The target here is a putative quinol monooxygenase from an unclassified Microbacterium, and the sequence below may be one domain of it.

Target sequence: MVPIAKVVRLRVEVDNAHALDRVLHRAREAFHAEAGTLHWDVYDSDGPGERTVVELFADPDAVRQHDDSPAVATLLADLEALGVDVVAVDQFSQTSAQAKEPLINKEH

The site is a mostly greasy patch with charged and polar residues around it. On the target, Leu76, Leu79 and Glu80 sit in helices. Lys6, Val8, Leu10, Trp40, Val53, Glu55, Asp85, Val86, Val87, Val89 and Gln91 lie in strands, and Glu13, Gly83 and Val84 are in loops. The binder is a nanobody, a single antibody domain that makes contact mainly through three loops, CDR1, CDR2 and CDR3. Residues are numbered straight along each chain, not by an antibody scheme.

Starting nanobody: QVQLVETGGGLVQPGGSLRLSCTASGFTFSARSMTWYRQAPGKQRELVAVIRAADGSTNYTDSVRGRFTISRDNTKNMVYLQMNSLKPEDTAVYYCNVYASSSWGQGTQVTVSS

Structure prediction before any mutation:
Amino acid sequence: MVPIAKVVRLRVEVDNAHALDRVLHRAREAFHAEAGTLHWDVYDSDGPGERTVVELFADPDAVRQHDDSPAVATLLADLEALGVDVVAVDQFSQTSAQAKEPLINKEH
Amino acid sequence: QVQLVETGGGLVQPGGSLRLSCTASGFTFSARSMTWYRQAPGKQRELVAVIRAADGSTNYTDSVRGRFTISRDNTKNMVYLQMNSLKPEDTAVYYCNVYASSSWGQGTQVTVSS
């Protein structure tokens, strides 16, 4: 099982940038409750209507569970309603040489 | 599971035309907005065009606006990209996708060279 990272770049008309931020904030709150979603954070990009989302998932099963969730369905509907362009979507697996060993009982 | 198959690429001279096709399966096609992206050698994959499910409206990146046309056929689960007035800068592998999906097909190569 290998951690998966996604980087998503979004663009919206500037007049809709605040509405986009509200949509992304609500989504982030929901995704923090997902056990397999290790990080889901929003960053400013180069332009006033541009945002970058950096996502980290525990493994491919966590990605599938996230992608299939009602919270993702809601997010996608909200993005489409705002006319948000998905400029880029990139997905990366952690290299196998850097995968950590499972934790074992080390505190005692 | 989302499956996407792009076809119709090839070698053309500047000013030429190509029509790309995308067969999509594994989801309710008519309910989802569809996209085309392209990736030139040594560059990041970039958005080219979107066609929205709700109203059929389209949008394009500035470099292709007026030259490329995205369309869809909900009865055949197909998306098309008509590319006219092709330039060497349009040389790339072209990918279709479902809006916001990170699942990619193999793409189809478009080469514009004299």

All the structures and binding outcomes discussed here were computed; nothing was measured at the bench.

In the starting model, the binder's CDR1 Ser33 hydrogen-bonded to the target's Glu80, and CDR2 Asn59 to Asp85. In CDR3, Tyr99 lay against Leu79, Glu80 and Val86 and hydrogen-bonded to the backbone of Val84, while Ser102 touched and hydrogen-bonded to Gln91. CDR2 Arg52 rested on Gly83. From the framework, Tyr37 hydrogen-bonded to the backbone of Val86, and Leu47 sat against Asp85 and Val87. Each variant below is compared with the parent, meaning the best design up to that point.

The first variant carried one substitution in CDR3, A100W. It was predicted to bind much better than the starting design and became the parent. Ala100 had made only marginal contact with Leu76, Val86 and Val89. Trp100 covered Val8, Leu10, Leu75, Leu76 and Leu79, and its backbone hydrogen-bonded to Lys6. Leu47 lost its contact with Asp85 and a backbone pairing with Val87, while Ser33 gained a backbone hydrogen bond to Glu80. The likely reason is size: a large, mostly nonpolar side chain filled a greasy area that alanine was too small to cover.

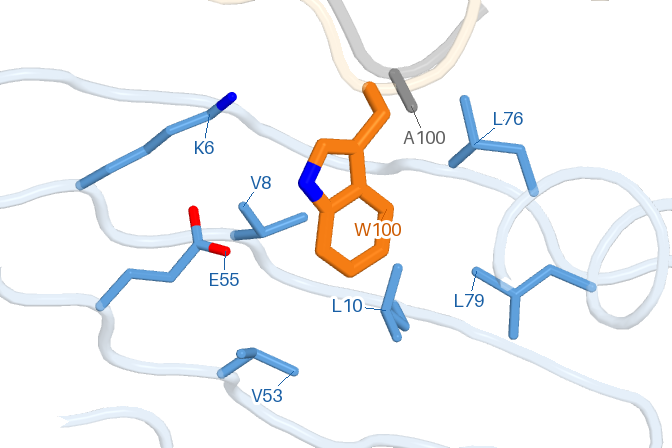
A100W, with the old side chain in gray, the new one in orange and target residues including Val8, Leu10, Leu76 and Leu79 in blue. Only one of the repeated predictions is pictured each time, with dashes for its possible hydrogen bonds; some don't hold up in repeat predictions, and the text doesn't count them.

Next came R52Y/A53P/Y99A, two substitutions in CDR2 and one in CDR3. The calculation strongly disfavored this variant, and the parent stayed. In the parent, Arg52 formed a salt bridge with Asp85, Ala53 grazed Glu80, and Tyr99 covered Leu76, Leu79, Glu80 and Val86 while bonding to the backbone of Val84. The variant's placement on the target was not reliable, so no new contacts can be read from it. Losing a positive charge and an aromatic ring together may have hurt, but the three changes can't be separated.

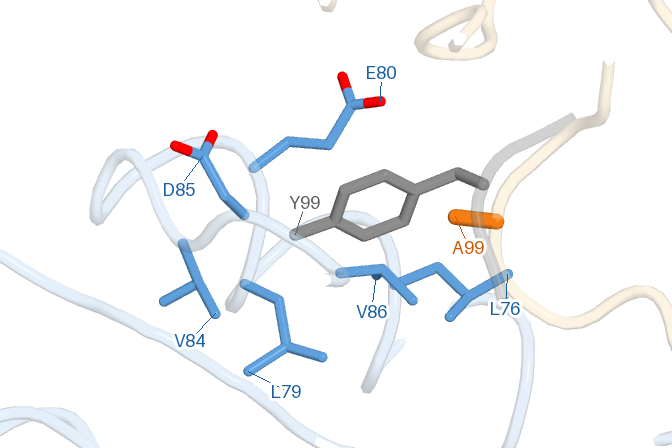
Y99A laid onto the earlier design's pose, near target residues Leu76, Leu79, Glu80, Val84 and Val86.

The third variant was S33N, a single substitution in CDR1. It was a much poorer predicted binder, so the parent was kept. Ser33 had hydrogen-bonded to Glu80 through both its side chain and its backbone. With Asn33 the model gave no dependable arrangement at the site. Asparagine is also polar, so lost polarity can't be the explanation; its larger size may be, if space beside Glu80 is tight.

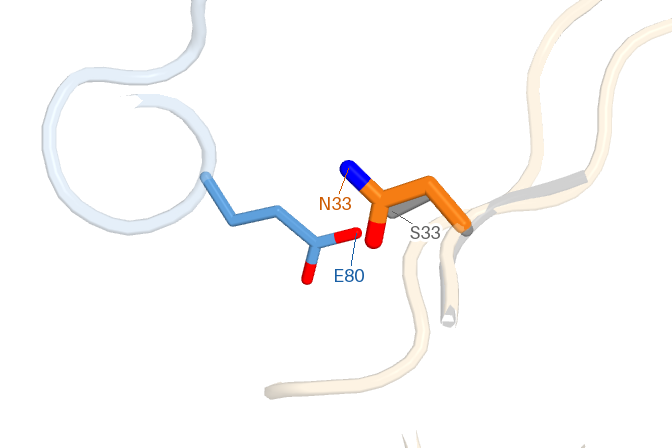
S33N laid onto the earlier design's pose, beside target residue Glu80.

Then N59R/Y99F/W100Y changed one CDR2 residue and two neighbors in CDR3. This variant was predicted to bind better, and all three substitutions were carried forward. Asn59 had hydrogen-bonded to Asp85; Arg59 lay against that aspartate and formed a salt bridge with it. Phe99 kept Tyr99's contacts with Leu76, Leu79, Glu80 and Val86 but gave up the hydrogen bond to Val84's backbone, which Arg52 now supplied. Tyr100 still covered Val8, Leu10, Leu76 and Leu79, added Val86, and hydrogen-bonded to Glu55, though Trp100's backbone bond to Lys6 was gone. The new charge pairing with Asp85 plausibly helped, but the gain belongs to the set, not to any one member.

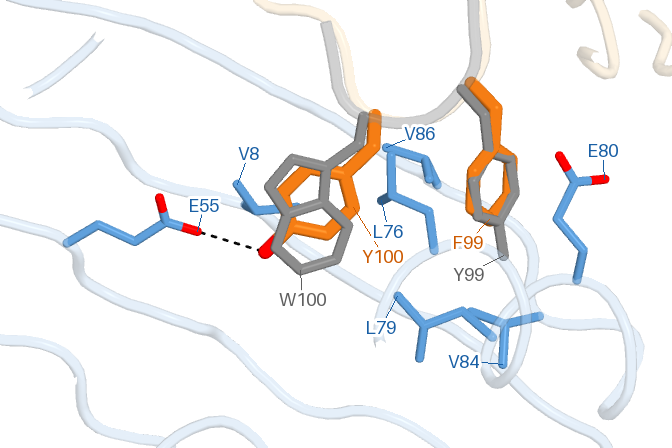
W100Y and Y99F, with target residues Val8, Glu55, Leu76, Leu79, Glu80 and Val86.

S102K, near the end of CDR3, was tried on that new parent. The prediction was far worse, and the substitution was dropped. Ser102 had touched Lys6 and Gln91 and hydrogen-bonded to Gln91. Lys102 came without a trustworthy pose. One plain suspicion is charge: it would put a second positive group close to the target's Lys6.

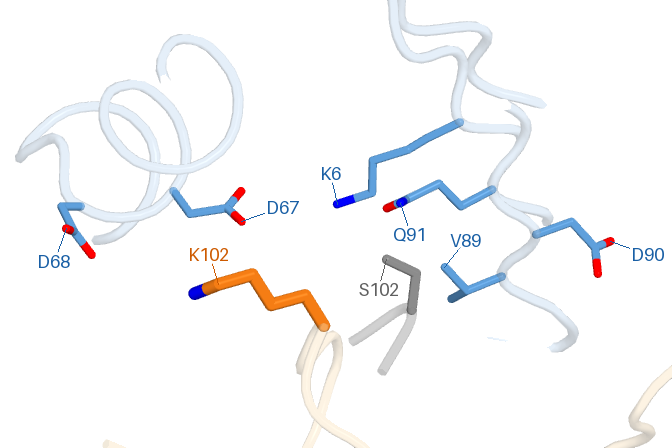
S102K, with target residues Lys6, Val89, Asp90 and Gln91 nearby.

S33Y/V50T/S102E spread its changes over all three CDRs. It was predicted to weaken binding severely, leaving the parent in place. Ser33 had its two hydrogen bonds to Glu80, Val50 in CDR2 made slight contact with Asp85, and Ser102 had its contacts with Lys6 and Gln91. None of the replacements could be placed reliably. Tyr33 is far bulkier than serine, which may have been a problem beside Glu80, but nothing here isolates it from the other two.

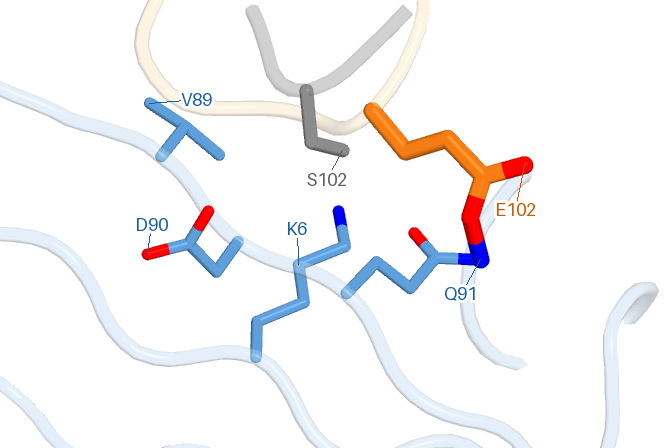
S102E, shown with target residues Lys6, Val89, Asp90 and Gln91.

The following variant, S33D/R59G/S101G, touched CDR1, CDR2 and CDR3. The calculation disfavored it by a wide margin, and none of it was retained. Ser33 had bonded to Glu80, Arg59 had its salt bridge with Asp85, and Ser101 only skimmed Val89. The complex was not modelled with any certainty. On charge alone, Asp33 would set a negative group near the negative Glu80, and Gly59 could not replace arginine's pairing with Asp85. Either could have contributed.

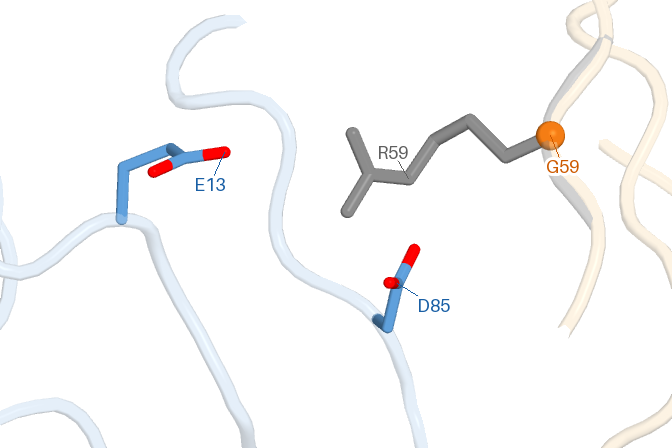
R59G laid onto the earlier design's pose, near target residues Glu13 and Asp85.

R59T/F99V/S102L combined a CDR2 substitution with two in CDR3. It was a far poorer predicted binder than the parent, which carried on unchanged. The residues replaced were the salt-bridging Arg59, the Phe99 that covered Leu76, Leu79, Glu80 and Val86, and the Ser102 that bonded to Gln91. Again, no firm binding arrangement emerged. Thr59 has no charge to offer Asp85 and Val99 is much smaller than phenylalanine, so both are suspects, with no way to divide the blame.

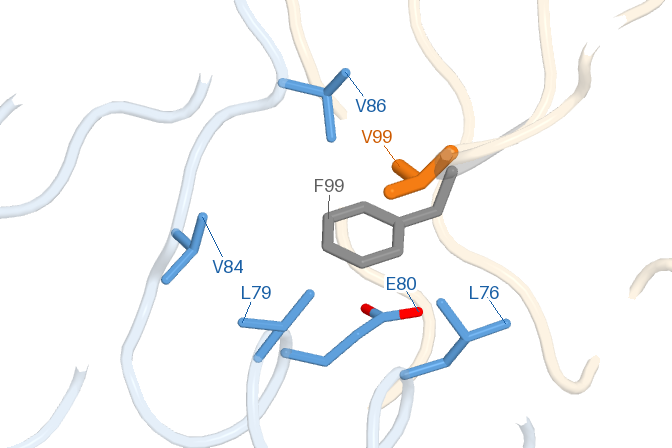
F99V laid onto the earlier design's pose, with target residues Leu76, Leu79, Glu80, Val84 and Val86.

R32Y was a lone CDR1 substitution. It was predicted to bind much worse, and the parent held. That is a large effect for a residue whose contacts with Leu76 and Glu80 were only marginal. The variant had no reliable pose to compare. Tyrosine lacks arginine's positive charge, which may have suited nearby Glu80, but contacts this slight don't really account for the size of the drop.

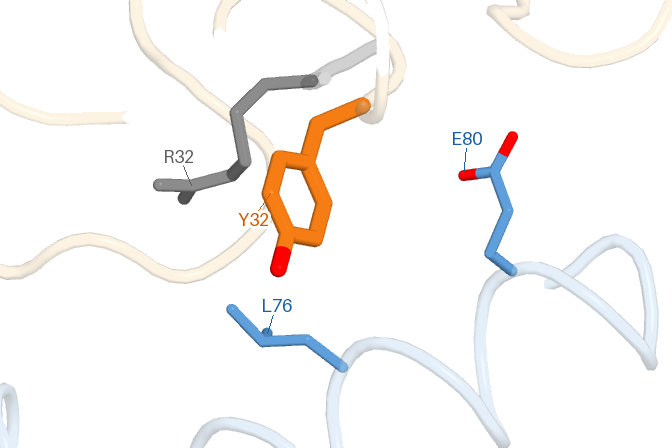
R32Y in CDR1, with target residues Leu76 and Glu80.

S102G, in CDR3, removed a side chain altogether. The calculation rated it about level with the parent, so it was not adopted. Ser102 had hydrogen-bonded to Gln91 and rested on Lys6 and Gln91; Gly102 had only faint contact with Lys6, Val89 and Gln91. Meanwhile the backbone of Tyr100 gained a hydrogen bond to Lys6. That gain may have offset the loss, and the near tie suggests that Ser102's side chain adds little on balance.

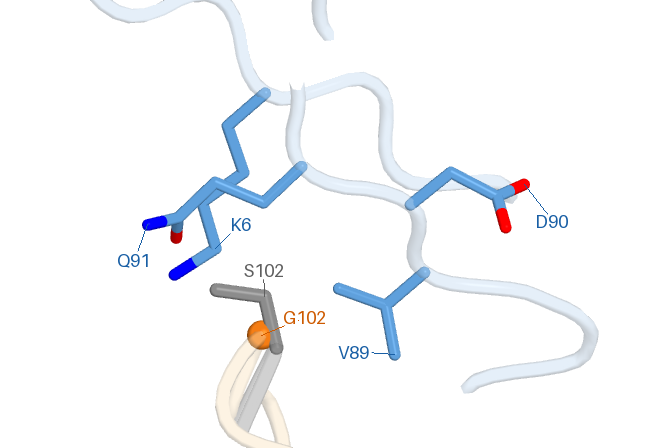
S102G, with target residues Lys6, Val89, Asp90 and Gln91.

R32H returned to CDR1. It was predicted to weaken binding greatly, and Arg32 stayed. As before, the arginine being replaced made only light contact with Leu76 and Glu80, and the model of the variant was too uncertain to show what His32 did. Histidine is smaller than arginine and less dependably charged, which may matter near Glu80. Still, the visible contacts don't explain so big a loss.

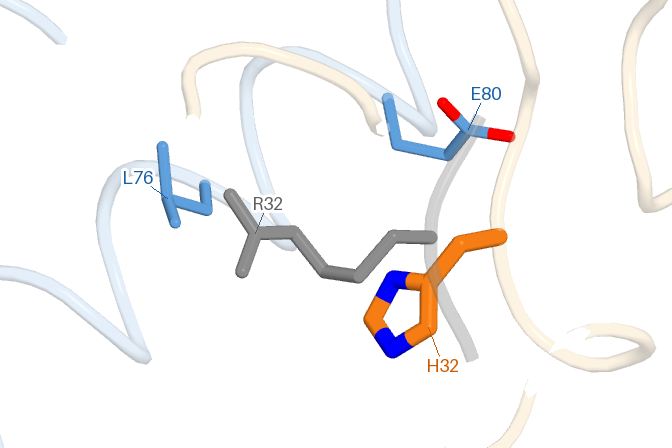
R32H in CDR1, with target residues Leu76 and Glu80.

F99H tested a single residue in CDR3. It was a much poorer predicted binder, and Phe99 was kept. This time there were contacts to compare. Phe99 had covered Leu76, Leu79, Glu80 and Val86; His99 kept only Val86. Around it, Arg52 lost its hydrogen bond to the backbone of Val84, and Tyr100 let go of Leu10 and Leu79. A new Tyr100 hydrogen bond to Trp40 and a restored backbone pairing between Leu47 and Val87 did not make up for this. Histidine's ring is smaller and more polar than phenylalanine's, probably a poor match for the leucines.

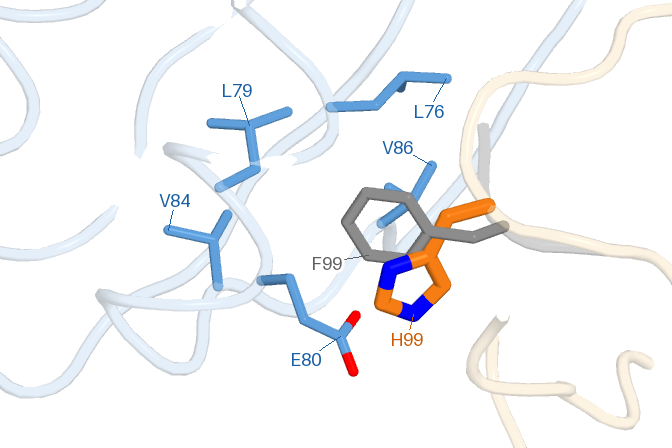
F99H, with target residues Leu76, Leu79, Glu80, Val84 and Val86.

R59N/Y100A/S101N changed one CDR2 residue and two in CDR3. The calculation heavily disfavored it, and the parent remained. Arg59 had its salt bridge with Asp85; Tyr100 covered Val8, Leu10, Leu76, Leu79 and Val86 and hydrogen-bonded to Glu55; Ser101 made light contact with Val89. The new side chains could not be positioned with any assurance. Ala100 gives up most of the tyrosine's bulk, a plausible cause of trouble, though the other two substitutions came with it.

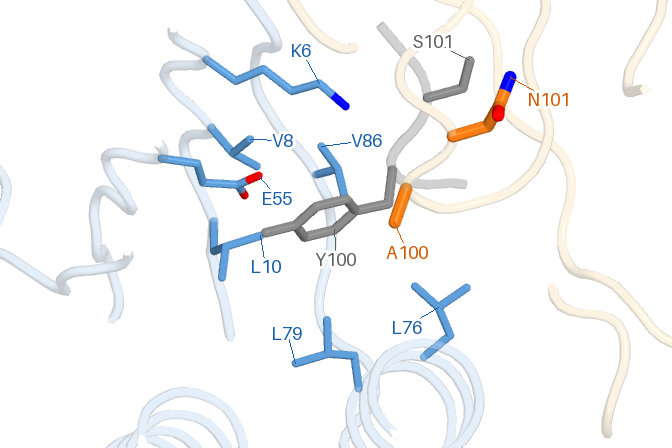
Y100A and S101N, with target residues including Val8, Leu10, Glu55, Leu76, Leu79 and Val86.

In R52H/R59K/F99Y, two CDR2 residues and one in CDR3 changed. The variant was predicted to bind far worse and was set aside. Arg52 had formed a salt bridge with Asp85, touched Gly83, and hydrogen-bonded to the backbone of Gly83 and Val84; His52 held no lasting contact with the target. Lys59 kept a salt bridge with Asp85 and bonded to the backbone of Gly83. Tyr99 covered Leu79, Glu80 and Val86 and bonded to the backbone of Val84, but lost Leu76. The clearest loss was at position 52, where histidine is shorter than arginine, yet the variant doesn't prove that this was the cause.

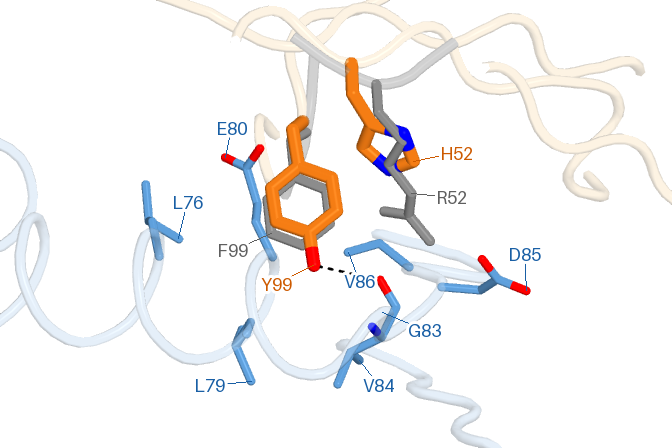
F99Y and R52H, with target residues Leu76, Leu79, Glu80, Gly83, Val84, Asp85 and Val86.

R59Q looked at CDR2 position 59 alone. It was a far poorer predicted binder, and the arginine was retained. Arg59 had lain against Asp85 and formed a salt bridge with it. No settled pose was found for the glutamine version. Glutamine is polar but uncharged, so it cannot form that salt bridge, and this is the simplest reading of the loss.

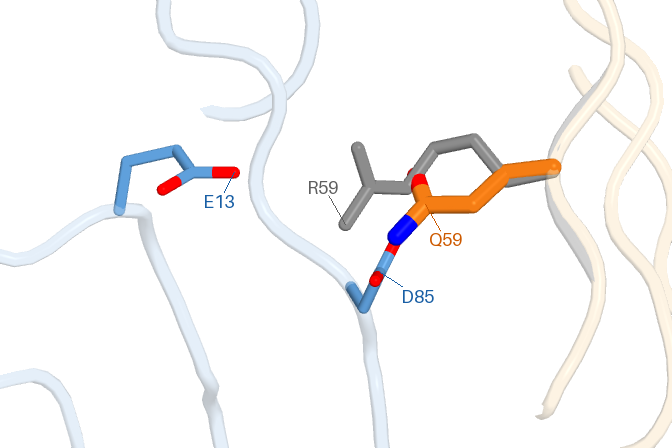
R59Q laid onto the earlier design's pose, near target residues Glu13 and Asp85.

R52N/Y100M/S102D altered CDR2 once and CDR3 twice. It was predicted to weaken binding by a large amount, so the parent was unchanged. At stake were Arg52's salt bridge with Asp85 and its bonds to the backbone of Gly83 and Val84, Tyr100's broad greasy contact and its hydrogen bond to Glu55, and Ser102's bond to Gln91. The variant's own contacts could not be trusted. Asn52 has no charge for Asp85, and Met100 cannot hydrogen-bond to Glu55 as tyrosine did; either might have contributed.

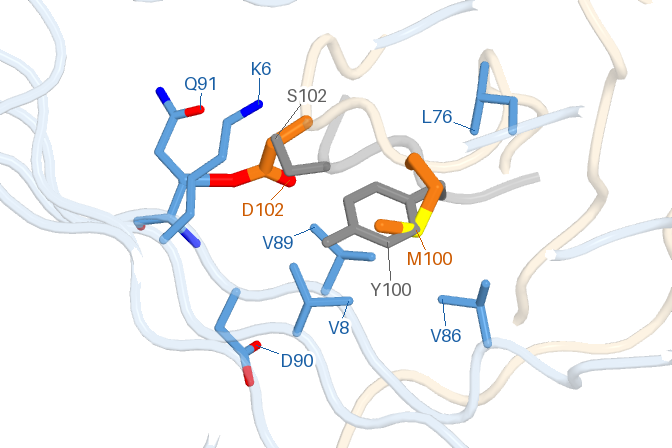
Y100M and S102D, with target residues Lys6, Val8, Leu76, Val86, Val89 and Gln91.

F99M kept position 99 nonpolar but took away the ring. The calculation disfavored it strongly, and Phe99 stayed. Met99 held on to Leu79 and Val86 but not Leu76 or Glu80. Tyr100 lost Leu10, Leu79 and Val86, though it gained hydrogen bonds to Trp40 and, through its backbone, to Lys6. Arg59 also ended up near the target's Arg11, a pairing of like charges. Since methionine is nonpolar too, greasiness alone seems not to be enough here; the flat aromatic ring probably matters.

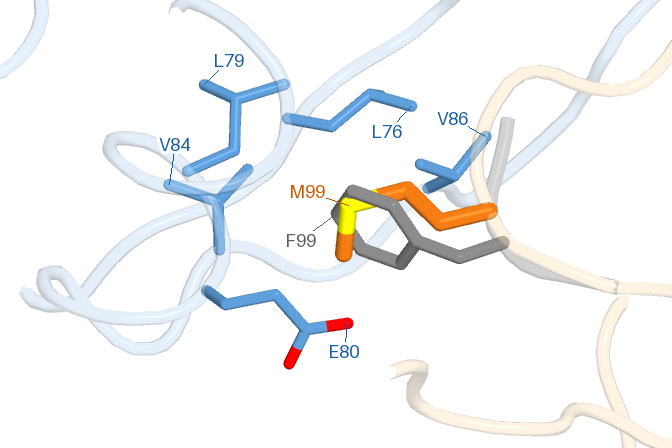
F99M, with target residues Leu76, Leu79, Glu80, Val84 and Val86.

F99L asked much the same of leucine. It, too, was predicted to bind much worse, and it was not carried forward. Leu99 kept only Val86 out of Phe99's four contacts. Tyr100 again lost Leu10, Leu79 and Val86, while gaining contact with Glu55 and hydrogen bonds to Trp40 and, from its backbone, to Lys6. Leucine is nonpolar but smaller than phenylalanine and has no ring, which fits the loss of coverage.

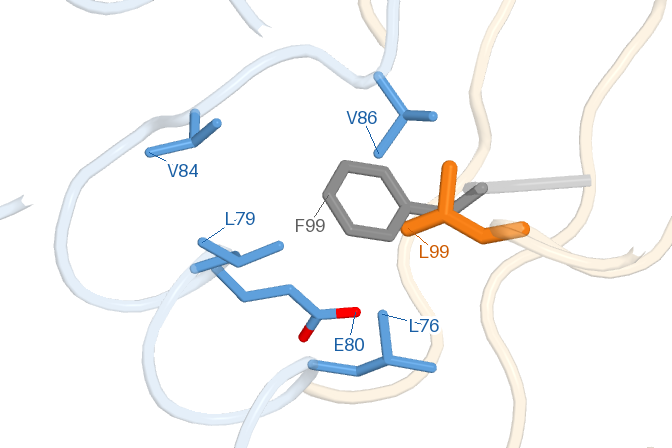
F99L, with target residues Leu76, Leu79, Glu80, Val84 and Val86.

S102V went back to the end of CDR3. It was a poorer predicted binder, by a clear margin but not a huge one, and Ser102 was kept. Val102 still touched Gln91 but lost the hydrogen bond to it and the contact with Lys6. Arg59 picked up a salt bridge with Glu13, which did not rescue the prediction. A nonpolar side chain cannot hydrogen-bond to Gln91, a likely part of the story.

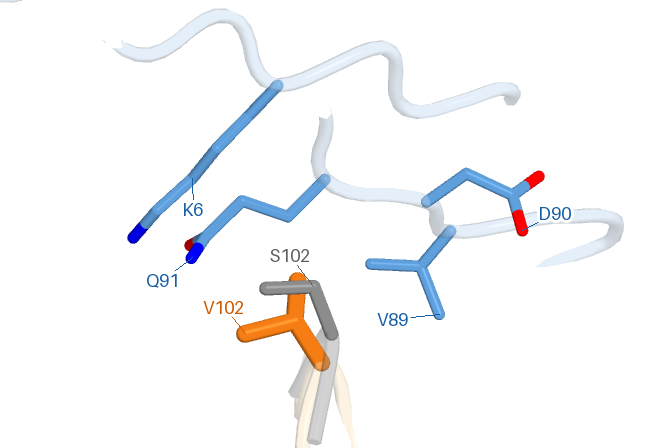
S102V, with target residues Lys6, Val89, Asp90 and Gln91.

That leaves the N59R/Y99F/W100Y variant as the overall best. Relative to the starting design it carries N59R/Y99F/A100Y, and it is predicted to bind far better than that design.

Final nanobody: QVQLVETGGGLVQPGGSLRLSCTASGFTFSARSMTWYRQAPGKQRELVAVIRAADGSTRYTDSVRGRFTISRDNTKNMVYLQMNSLKPEDTAVYYCNVFYSSSWGQGTQVTVSS

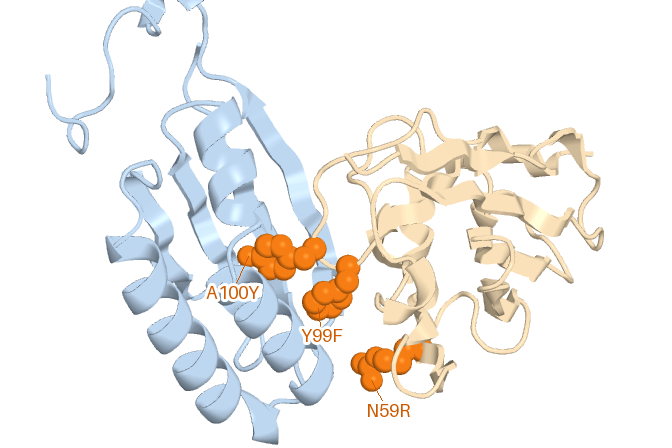
The whole final complex, with the target in pale blue, the binder in pale orange and the side chains that differ from the start as orange spheres.

So what does this target seem to want? Above all, the predictions favor two neighboring aromatic residues in CDR3. Position 100 wants a large one to cover Val8, Leu10, Leu76 and Leu79. Tryptophan was a big step up from alanine, and tyrosine, which also reached Glu55, was part of the best design. Alanine and methionine there appeared only in failing combinations, so the case against them is weaker. Position 99 wants a large aromatic ring against Leu76, Leu79, Glu80 and Val86. Phenylalanine and tyrosine both appeared in favored designs, whereas histidine, methionine and leucine were each strongly disfavored on their own.

Facing Asp85, the predictions favor positive charge from CDR2. Swapping Arg59 for glutamine alone was costly, although asparagine had been tolerated there in earlier parents. Lysine kept the salt bridge but was tried only alongside other changes, so it remains unjudged. Arg52 also looks worth keeping for Asp85 and the backbone of Gly83 and Val84, but every change to it came in company.

In CDR1, small Ser33 beside Glu80 is best left alone: asparagine by itself was much worse, and tyrosine and aspartate failed in combinations. Arg32 is also best kept, since tyrosine and histidine were each far worse, even if its light contacts don't show why. At position 102, serine or glycine looks acceptable, valine is worse, and lysine, close to the target's Lys6, is the one to avoid most clearly. Glutamate, leucine and aspartate there were never tested alone. The framework contacts from Tyr37, Leu47 and Trp104, the last of which touches Val89 and bonds to its backbone, were never altered, so the sensible default is to preserve them.